Antibody Fv variants against a Campylobacter rhodanese domain-containing protein

The target is a rhodanese domain-containing protein from Campylobacter: MRKILLLGAAAAMAFAEISTVQVSPEAIKNYEQIVDIRTPAEWMETGVIKGAKTITFNATDKEGFLNELKANVDLKKPVALICRSGRRSAAAAMMIDSPELNIINLDGGMGSLINQGYKTTPYQK

The starting Fv, numbered sequentially along each chain: VH: QVQLVQSGAEVKKPGASVKVSCKAFGYTSTSYFNHWVRQAPGQGLEWVGWIRLKRGGTNYAQKFQGRVTMTRDTSISTAYMELSRLRSDDTAVYYCARLLDDILATGIWGQGTMVTVSS VL: DIQMTQSPSSVSASVGDRVTIACRASESVDLFFNWYQQRPGKAPQLLIYAASILHSGVPSRFSGSGSGTDFTLTINSLQPEDFATYYCQQNILTPWTFGGGTKLEIK

The two are predicted to dock like this:
């Protein structure tokens, strides 16, 4: 009974804050829902994380980005955002911040992940 | 419609602390961040940090880390910035400001609070 | 930190003139870039966000362009109320940094 109460409190606290996680091949395994917010040209250049959704973040269209997320991921679960270096994904996380969302910023981005030896999946249109 | 009203000017000695308040009027929702920008006399703008109003999380510019504390009291729609161990080069107008709801741009500014640090 | 370099630091112009102000970021800021106007003795006011989008109520004689590292504010047909100081700002990476300002003075 007390163990269940502690788990409930921990879950509520986890949804109250935007989290930043240093990206690594090991860390990404913790996230069921990864969204690569880079451009199509960047996806074609490097490839993407296996299983990641590809949704370009446009700083001028917060609502459009949220609609794309709703269509592609379960917003009731954690959503990890990744870009080239972590800068765009941190800004996007701040921009869409709300009490109902659990957004994780993968700091270091695809650049850091690839430098650590991660083998990307080629992007297919 | 939305206004940020700051506390009045302060004169302090080196080594003291100052706490500036910023009360929001006519706006009851949606901005999650209050942040502070200062401007020394005749100089440009310098970002100090932000506080998430509902969650209380903070982010400070490194040069202020350890000397600045940002807090809020949501029951009275008021944010605070406290700067400790004041130096003469902390003399500035301190602005509180809020981001617009759907962009990361500072659309709402307080009138500014002059803090003068002199011996 | 991302450094924002504005030029010129000041410019003299007449009512009706066209003025262009430049801002360069030391690293790419994508479209996370804003322009502010500050009249003497007043708080700054937002002019342009996301590099090119006019804030509500800003006259159409103001325009912004650029992406990445090089940005421009243009004021067409200057009006008396436009004589102020203008600041660029990046908001991609904390600390959010401002340019040094450009003071626009009446000739």
């Amino acid at each position: 009974m007390r163990k269940i109460l502690l788990l409930g409190a921990a879950a509520a606290m986890a949804f109250a804050e935007i989290s930043t996680v240093q990206v690594s091949p090991e860390a990404i395994k913790n996230y069921e829902q990864i969204v690569d917010i880079r451009t199509p040209a960047e996806w074609m250049e490097t490839g993407v994380i296996k299983g990641a959704k590809t949704i370009t973040f446009n700083a001028t269209d917060k609502e459009g980005f949220l609609n794309e997320l709703k269509a592609n991921v379960d917003l009731k679960k954690p959503v990890a955002l990744i870009c080239r270096s972590g800068r765009r994904s941190a800004a996007a996380a701040m921009m869409i911040d709300s009490p109902e969302l659990n957004i994780i910023n993968l700091d270091g981005g695809m650049g850091s992940l690839i430098n650590q030896g991660y083998k990307t999946t080629p992007y297919q249109k | 419609q939305v206004q940020l009203v700051q506390s009045g000017a302060e004169v302090k000695k080196p080594g003291a602390s100052v706490k500036v308040s910023c009360k929001a009027f006519g706006y009851t929702s949606t901005s999650y961040f209050n942040h502070w920008v200062r401007q020394a006399p005749g100089q440009g703008l310098e970002w100090v940090g932000w506080i998430r109003l509902k969650r209380g999380g903070t982010n400070y510019a490194q040069k202020f880390q350890g000397r600045v504390t940002m807090t809020r009291d949501t029951s009275i729609s008021t944010a605070y910035m406290e700067l400790s161990r004041l130096r003469s080069d902390d003399t500035a107008v301190y602005y509180c400001a809020r981001l617009l709801d759907d962009i990361l741009a500072t659309g709402i500014w307080g009138q500014g609070t002059m803090v003068t640090v002199s011996s | 930190d991302i450094q924002m370099t504005q030029s010129p630091s000041s410019v003299s112009a007449s009512v009706g003139d066209r003025v262009t102000i430049a801002c360069r970021a030391s690293e790419s800021v994508d479209l996370f870039f804003n322009w502010y106007q500050q009249r003497p003795g007043k708080a700054p006011q937002l002019l342009i966000y996301a590099a090119s989008i006019l804030h509500s109520g800003v006259p159409s004689r103001f325009s912004g362009s650029g992406s990445g590292t090089d940005f421009t504010l243009t004021i067409n047909s200057l009006q008396p109320e436009d004589f102020a100081t203008y600041y660029c700002q990046q908001n991609i990476l904390t600390p959010w940094t401002f340019g040094g300002g450009t003071k626009l003075e009446i000739k």

All structures and binding outcomes here are predictions, with no affinity measurements behind them.

The first candidate, light F32->W, is expected to reduce affinity sharply relative to the starting design. The CDR-L1 phenylalanine rests against target F57, A59 and A91, while the tryptophan variant cannot be placed reliably. The larger indole may not fit this hydrophobic patch.

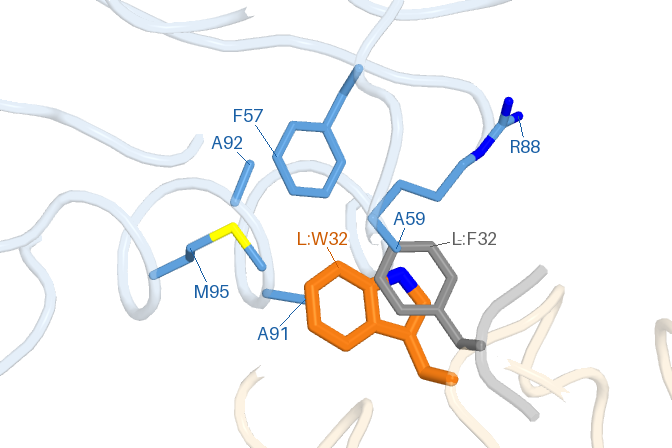
Light F32->W near target F57, A59 and A91, with the old side chain gray, the new one orange and target residues blue. Dashes in these pictures mark polar contacts in a single prediction; the text follows the consensus of the predictions, so the two can differ.

Heavy R55->F underperforms in silico. This CDR-H2 arginine lies against target E17, forms a salt bridge with target D97 and hydrogen-bonds to the backbone of target S98. The variant's pose is uncertain, but a phenyl ring can supply neither polar interaction, which probably explains the loss.

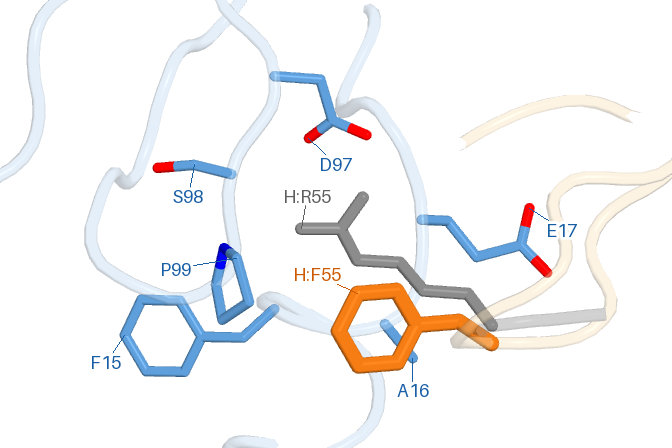
Heavy R55->F beside target E17, D97 and S98.

At the same position, heavy R55->V is computed to be unfavorable. Valine has neither the charge nor the reach that arginine brings to the acidic target loops, and no dependable binding mode emerges. The arginine stays.

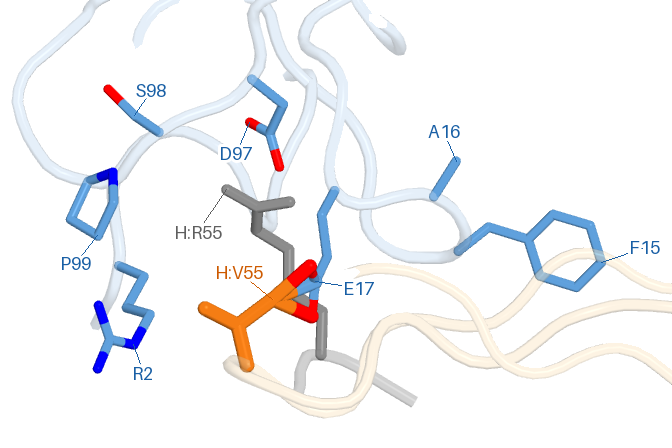
Heavy R55->V with target E17, D97 and S98.

Light I53->T + light L93->Y underperforms by a wide margin in silico. The CDR-L2 isoleucine originally meets target T60, and the CDR-L3 leucine lies along target R87. One becomes smaller and polar, the other bulky and aromatic. Without a trustworthy pose, this candidate cannot show which substitution does the harm.

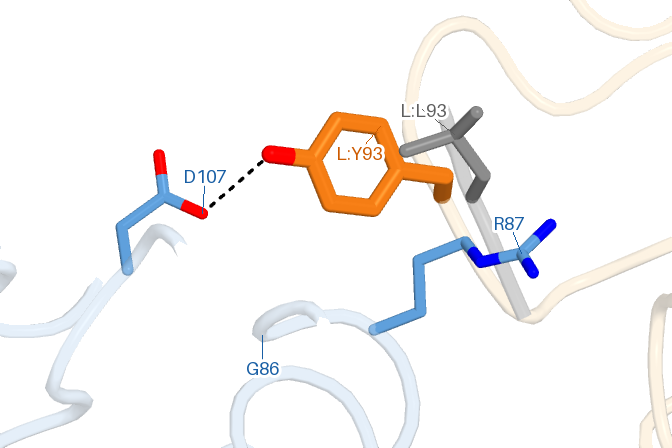
Light L93->Y near target G86, R87 and D107.

Reduced affinity is expected for heavy L104->R. The CDR-H3 leucine sits against A91, M94 and M95 on a target helix. The new complex is poorly defined, but placing a charge on this nonpolar surface would likely cost hydration with little in return.

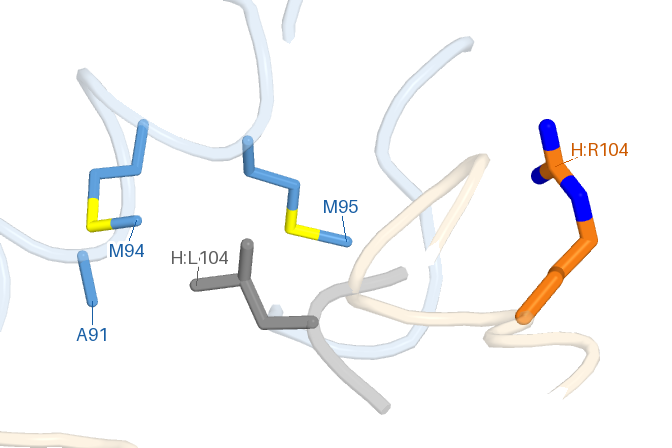
Heavy L104->R, laid onto the earlier design's pose, with target A91, M94 and M95.

Heavy W50->M + heavy R55->I is computed to be strongly unfavorable. It removes both the CDR-H2 ring that covers target M94 and the arginine that engages target D97 and S98, leaving no convincing pose. The drop exceeds those for phenylalanine or valine at heavy 55, suggesting that the tryptophan matters too, though it is not tested alone.

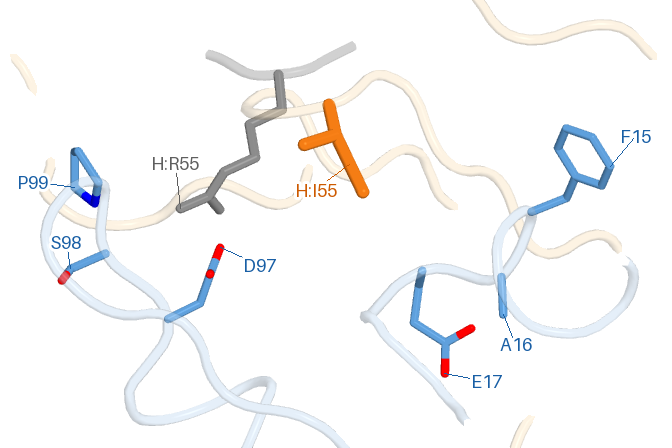
Heavy R55->I alongside target E17, D97 and S98.

Heavy R55->Y + heavy D102->E is expected to reduce affinity. Tyrosine can donate a hydrogen bond but cannot replace the salt bridge to target D97, and the CDR-H3 aspartate only grazes target K62 and M95. The new contacts are uncertain. Loss of the arginine is a plausible cause, though the two effects are not separated.

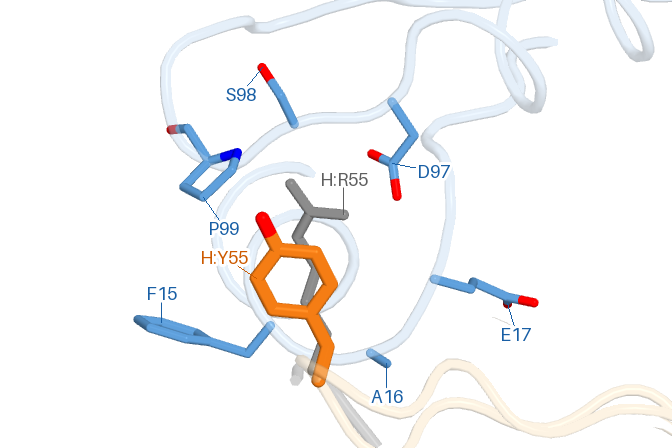
Heavy R55->Y next to target E17, D97 and S98.

Light I53->H leaves predicted affinity essentially unchanged. Histidine contacts target T60 as isoleucine does, and light Y49 now joins it there. The position seems to tolerate some polarity, but the starting design remains the best design so far.

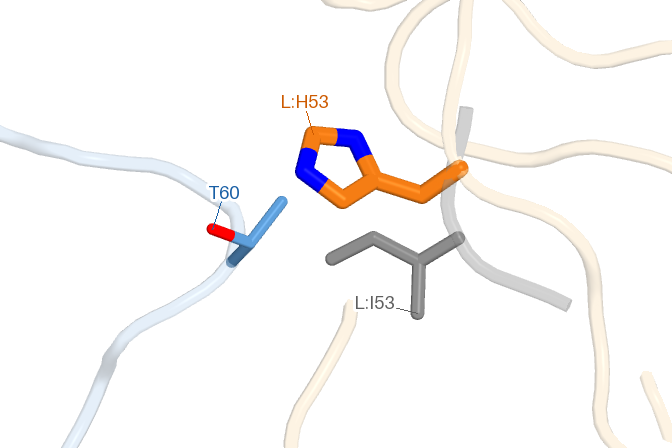
Light I53->H beside target T60.

Heavy I103->S is expected to enhance affinity greatly and becomes the best design so far. Both side chains only brush target M95, while heavy F33 gains a contact with target D97. These contacts hardly explain so large an effect. A small polar residue may let CDR-H3 settle into a more suitable shape.

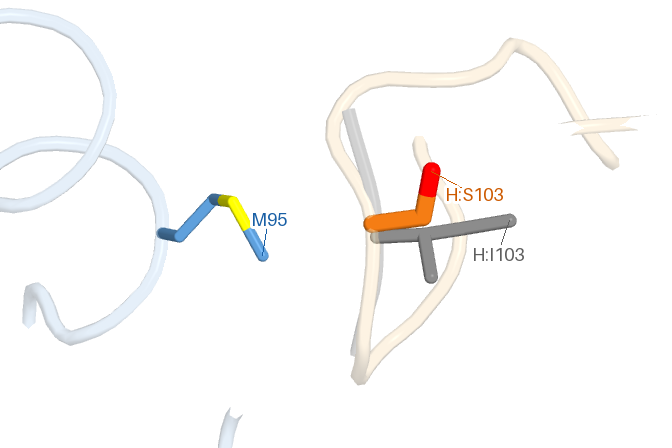
Heavy I103->S near target M95.

On that background, heavy L104->I + light I92->G is computed to be highly unfavorable. Isoleucine keeps the hydrophobicity that leucine presents to target A91, M94 and M95 but branches closer to the backbone. Glycine removes the CDR-L3 side chain that leans on target R87 and may loosen the loop. The variant has no reliable pose, and either substitution could be responsible.

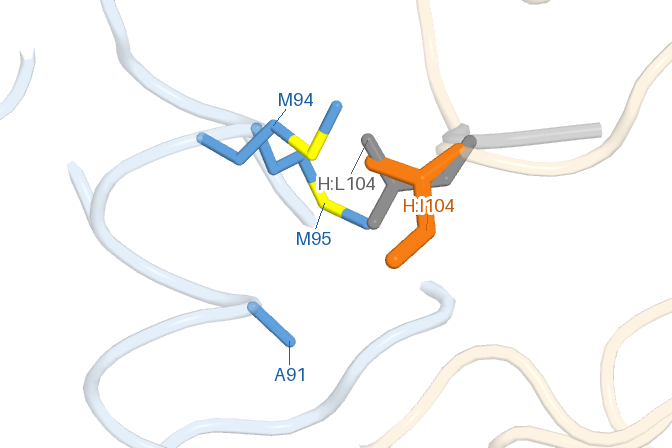
Heavy L104->I with target A91, M94 and M95.

Heavy G57->D + heavy D102->G outperforms the best design so far in silico, and both substitutions are carried forward. Heavy 57, in CDR-H2, makes no lasting target contact before or after, and heavy 102 stays at the fringe of target A59, K62 and M95. The differences appear elsewhere. Compared with the parent design, heavy R55 gains packing and a salt bridge with target E17, light A50 meets target T60, and heavy D101 loses a backbone hydrogen bond to target K62. The benefit may come from loop repositioning and cannot be assigned to either substitution.

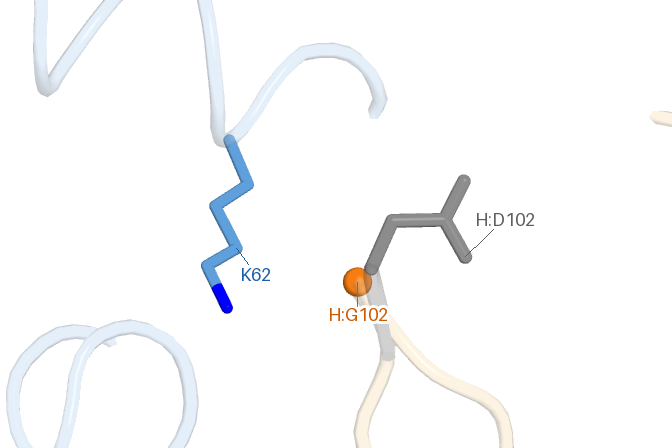
Heavy D102->G near target K62.

Light E27->D is computed to be neutral and is not kept. The shorter CDR-L1 acid preserves the salt bridge with target R87, and light F32 picks up a contact with target M95. Either length apparently brings the charge within reach.

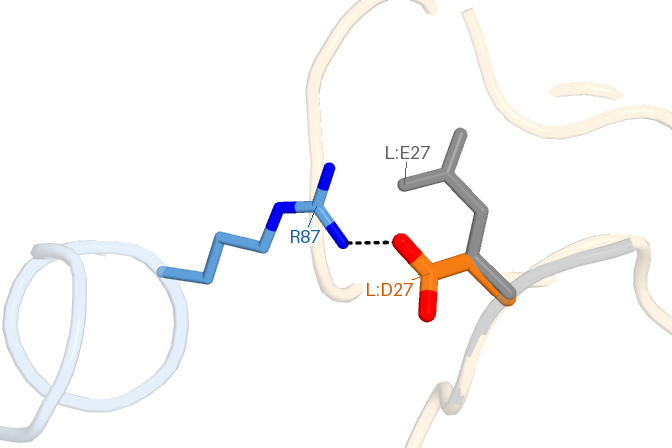
Light E27->D beside target R87.

A large reduction in affinity is expected from heavy F33->N + heavy K54->R. In CDR-H1, phenylalanine touches target M94 and D97, whereas asparagine keeps only the methionine contact. In CDR-H2, arginine retains the lysine's salt bridge with target D97, hydrogen-bonds to the backbone of target S98 and lies against target S98 and P99, while heavy R55 loses its packing with target E17. Since heavy 54 gains contacts, the missing aromatic ring is the likelier cause, although no candidate isolates it.

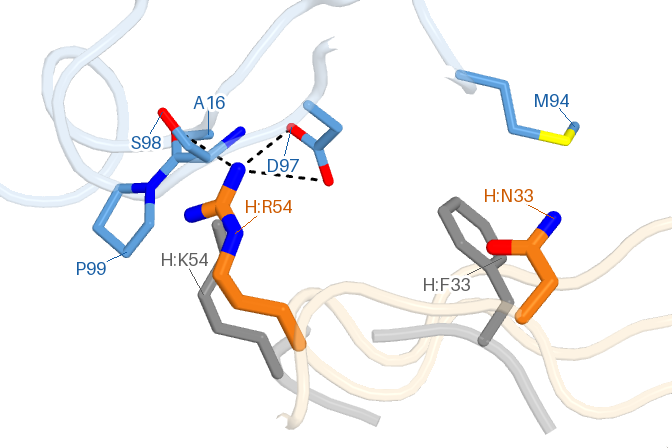
Heavy F33->N + heavy K54->R among target M94, D97, S98 and P99.

Heavy R55->N + light L31->E underperforms severely in silico. Asparagine gives up the packing and salt bridge with target E17 and only skims target A16. In CDR-L1, glutamate loses the leucine's faint contact with target N58, A59 and T60. Light L93 also comes away from target R87. New contacts, heavy Y32 with target S98 and a backbone hydrogen bond between light S28 and target R87, evidently do not compensate. The result fits a preference for arginine at heavy 55, though the glutamate may share the cost.

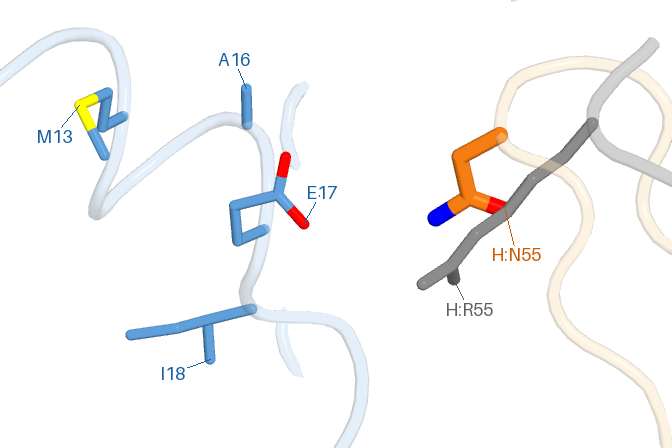
Heavy R55->N near target A16, E17 and I18.

Light F32->M is computed to be very unfavorable. Methionine loses target F57 and makes only glancing contact with target A59 and A91. Taken with the tryptophan result, this suggests that hydrophobicity is not enough and that the patch favors the size and flat shape of a phenyl ring.

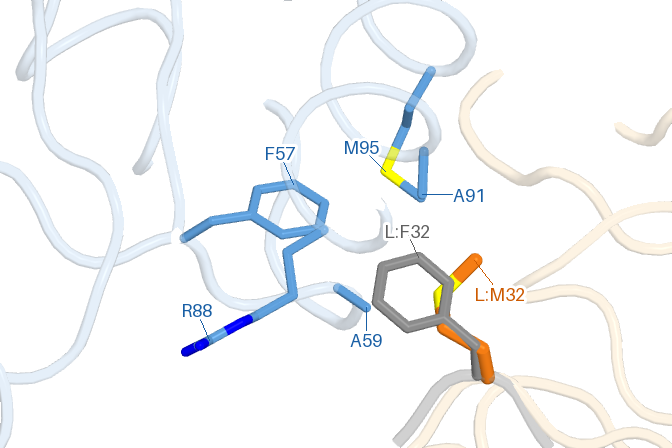
Light F32->M with target F57, A59 and A91.

Heavy K54->Y is expected to enhance affinity and is adopted. The salt bridge with target D97 becomes a hydrogen bond, and the ring spreads across target D97, S98 and P99. Heavy Y32 also gains a contact with target S98, while light A50 leaves target T60. Covering this loop while keeping a polar link to its aspartate appears to be worth more than the lysine's charge.

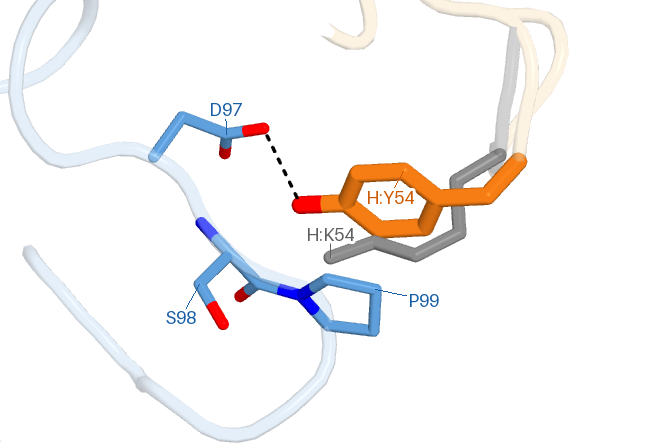
Heavy K54->Y at target D97, S98 and P99, with the old binder laid onto the new pose.

Heavy D101->E performs about as well in silico as the best design so far. Both CDR-H3 acids form a salt bridge with target K62, so the extra methylene seems to add nothing, and the aspartate stays.

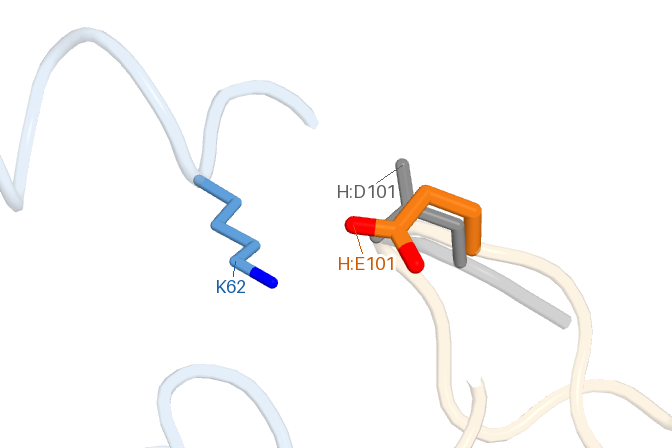
Heavy D101->E beside target K62.

The best design overall carries heavy K54->Y + heavy G57->D + heavy D102->G + heavy I103->S. It far outperforms the starting design in silico, and its interface is predicted with confidence: VH: QVQLVQSGAEVKKPGASVKVSCKAFGYTSTSYFNHWVRQAPGQGLEWVGWIRLYRGDTNYAQKFQGRVTMTRDTSISTAYMELSRLRSDDTAVYYCARLLDGSLATGIWGQGTMVTVSS VL: DIQMTQSPSSVSASVGDRVTIACRASESVDLFFNWYQQRPGKAPQLLIYAASILHSGVPSRFSGSGSGTDFTLTINSLQPEDFATYYCQQNILTPWTFGGGTKLEIK

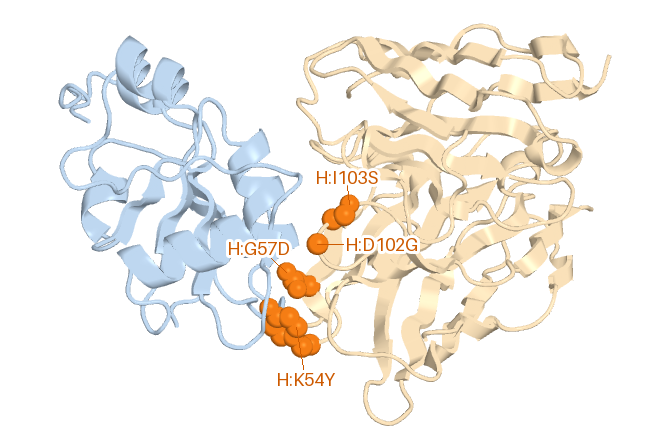
The final complex, with the target pale blue, the binder pale orange and side chains that differ from the start as orange spheres.

The predictions favor a closely fitted hydrophobic center. Light F32 meets target F57, A59 and A91, heavy L104 covers target A91, M94 and M95, and heavy F33, heavy W50 and light W96 gather around target M94. The clearest preferences are phenylalanine over tryptophan or methionine at light 32, and leucine over arginine at heavy 104. Support for the rings at heavy 33 and 50 comes only from paired substitutions, and light W96 is untested.

Around that center, the modelled interface pairs polar groups with packing. Tyrosine suits heavy 54 on the target loop from D97 to P99, alongside heavy Y32 and a salt bridge from heavy R52. Arginine is favored at heavy 55, where it ends up hydrogen-bonded to target S19 and the backbone of target E17. Either acid serves at light 27 and heavy 101, opposite target R87 and K62 respectively. Light I92 and light L93 also lie against target R87, and light 53 accepts isoleucine or histidine at target T60.

In CDR-H3, the predictions strongly favor serine over isoleucine at heavy 103, and they support glycine at heavy 102 together with aspartate at heavy 57 in CDR-H2, even though these positions make little or no target contact. They argue against replacing heavy R55, resizing light F32, putting a charge at heavy 104, or stripping aromatic rings from around target M94.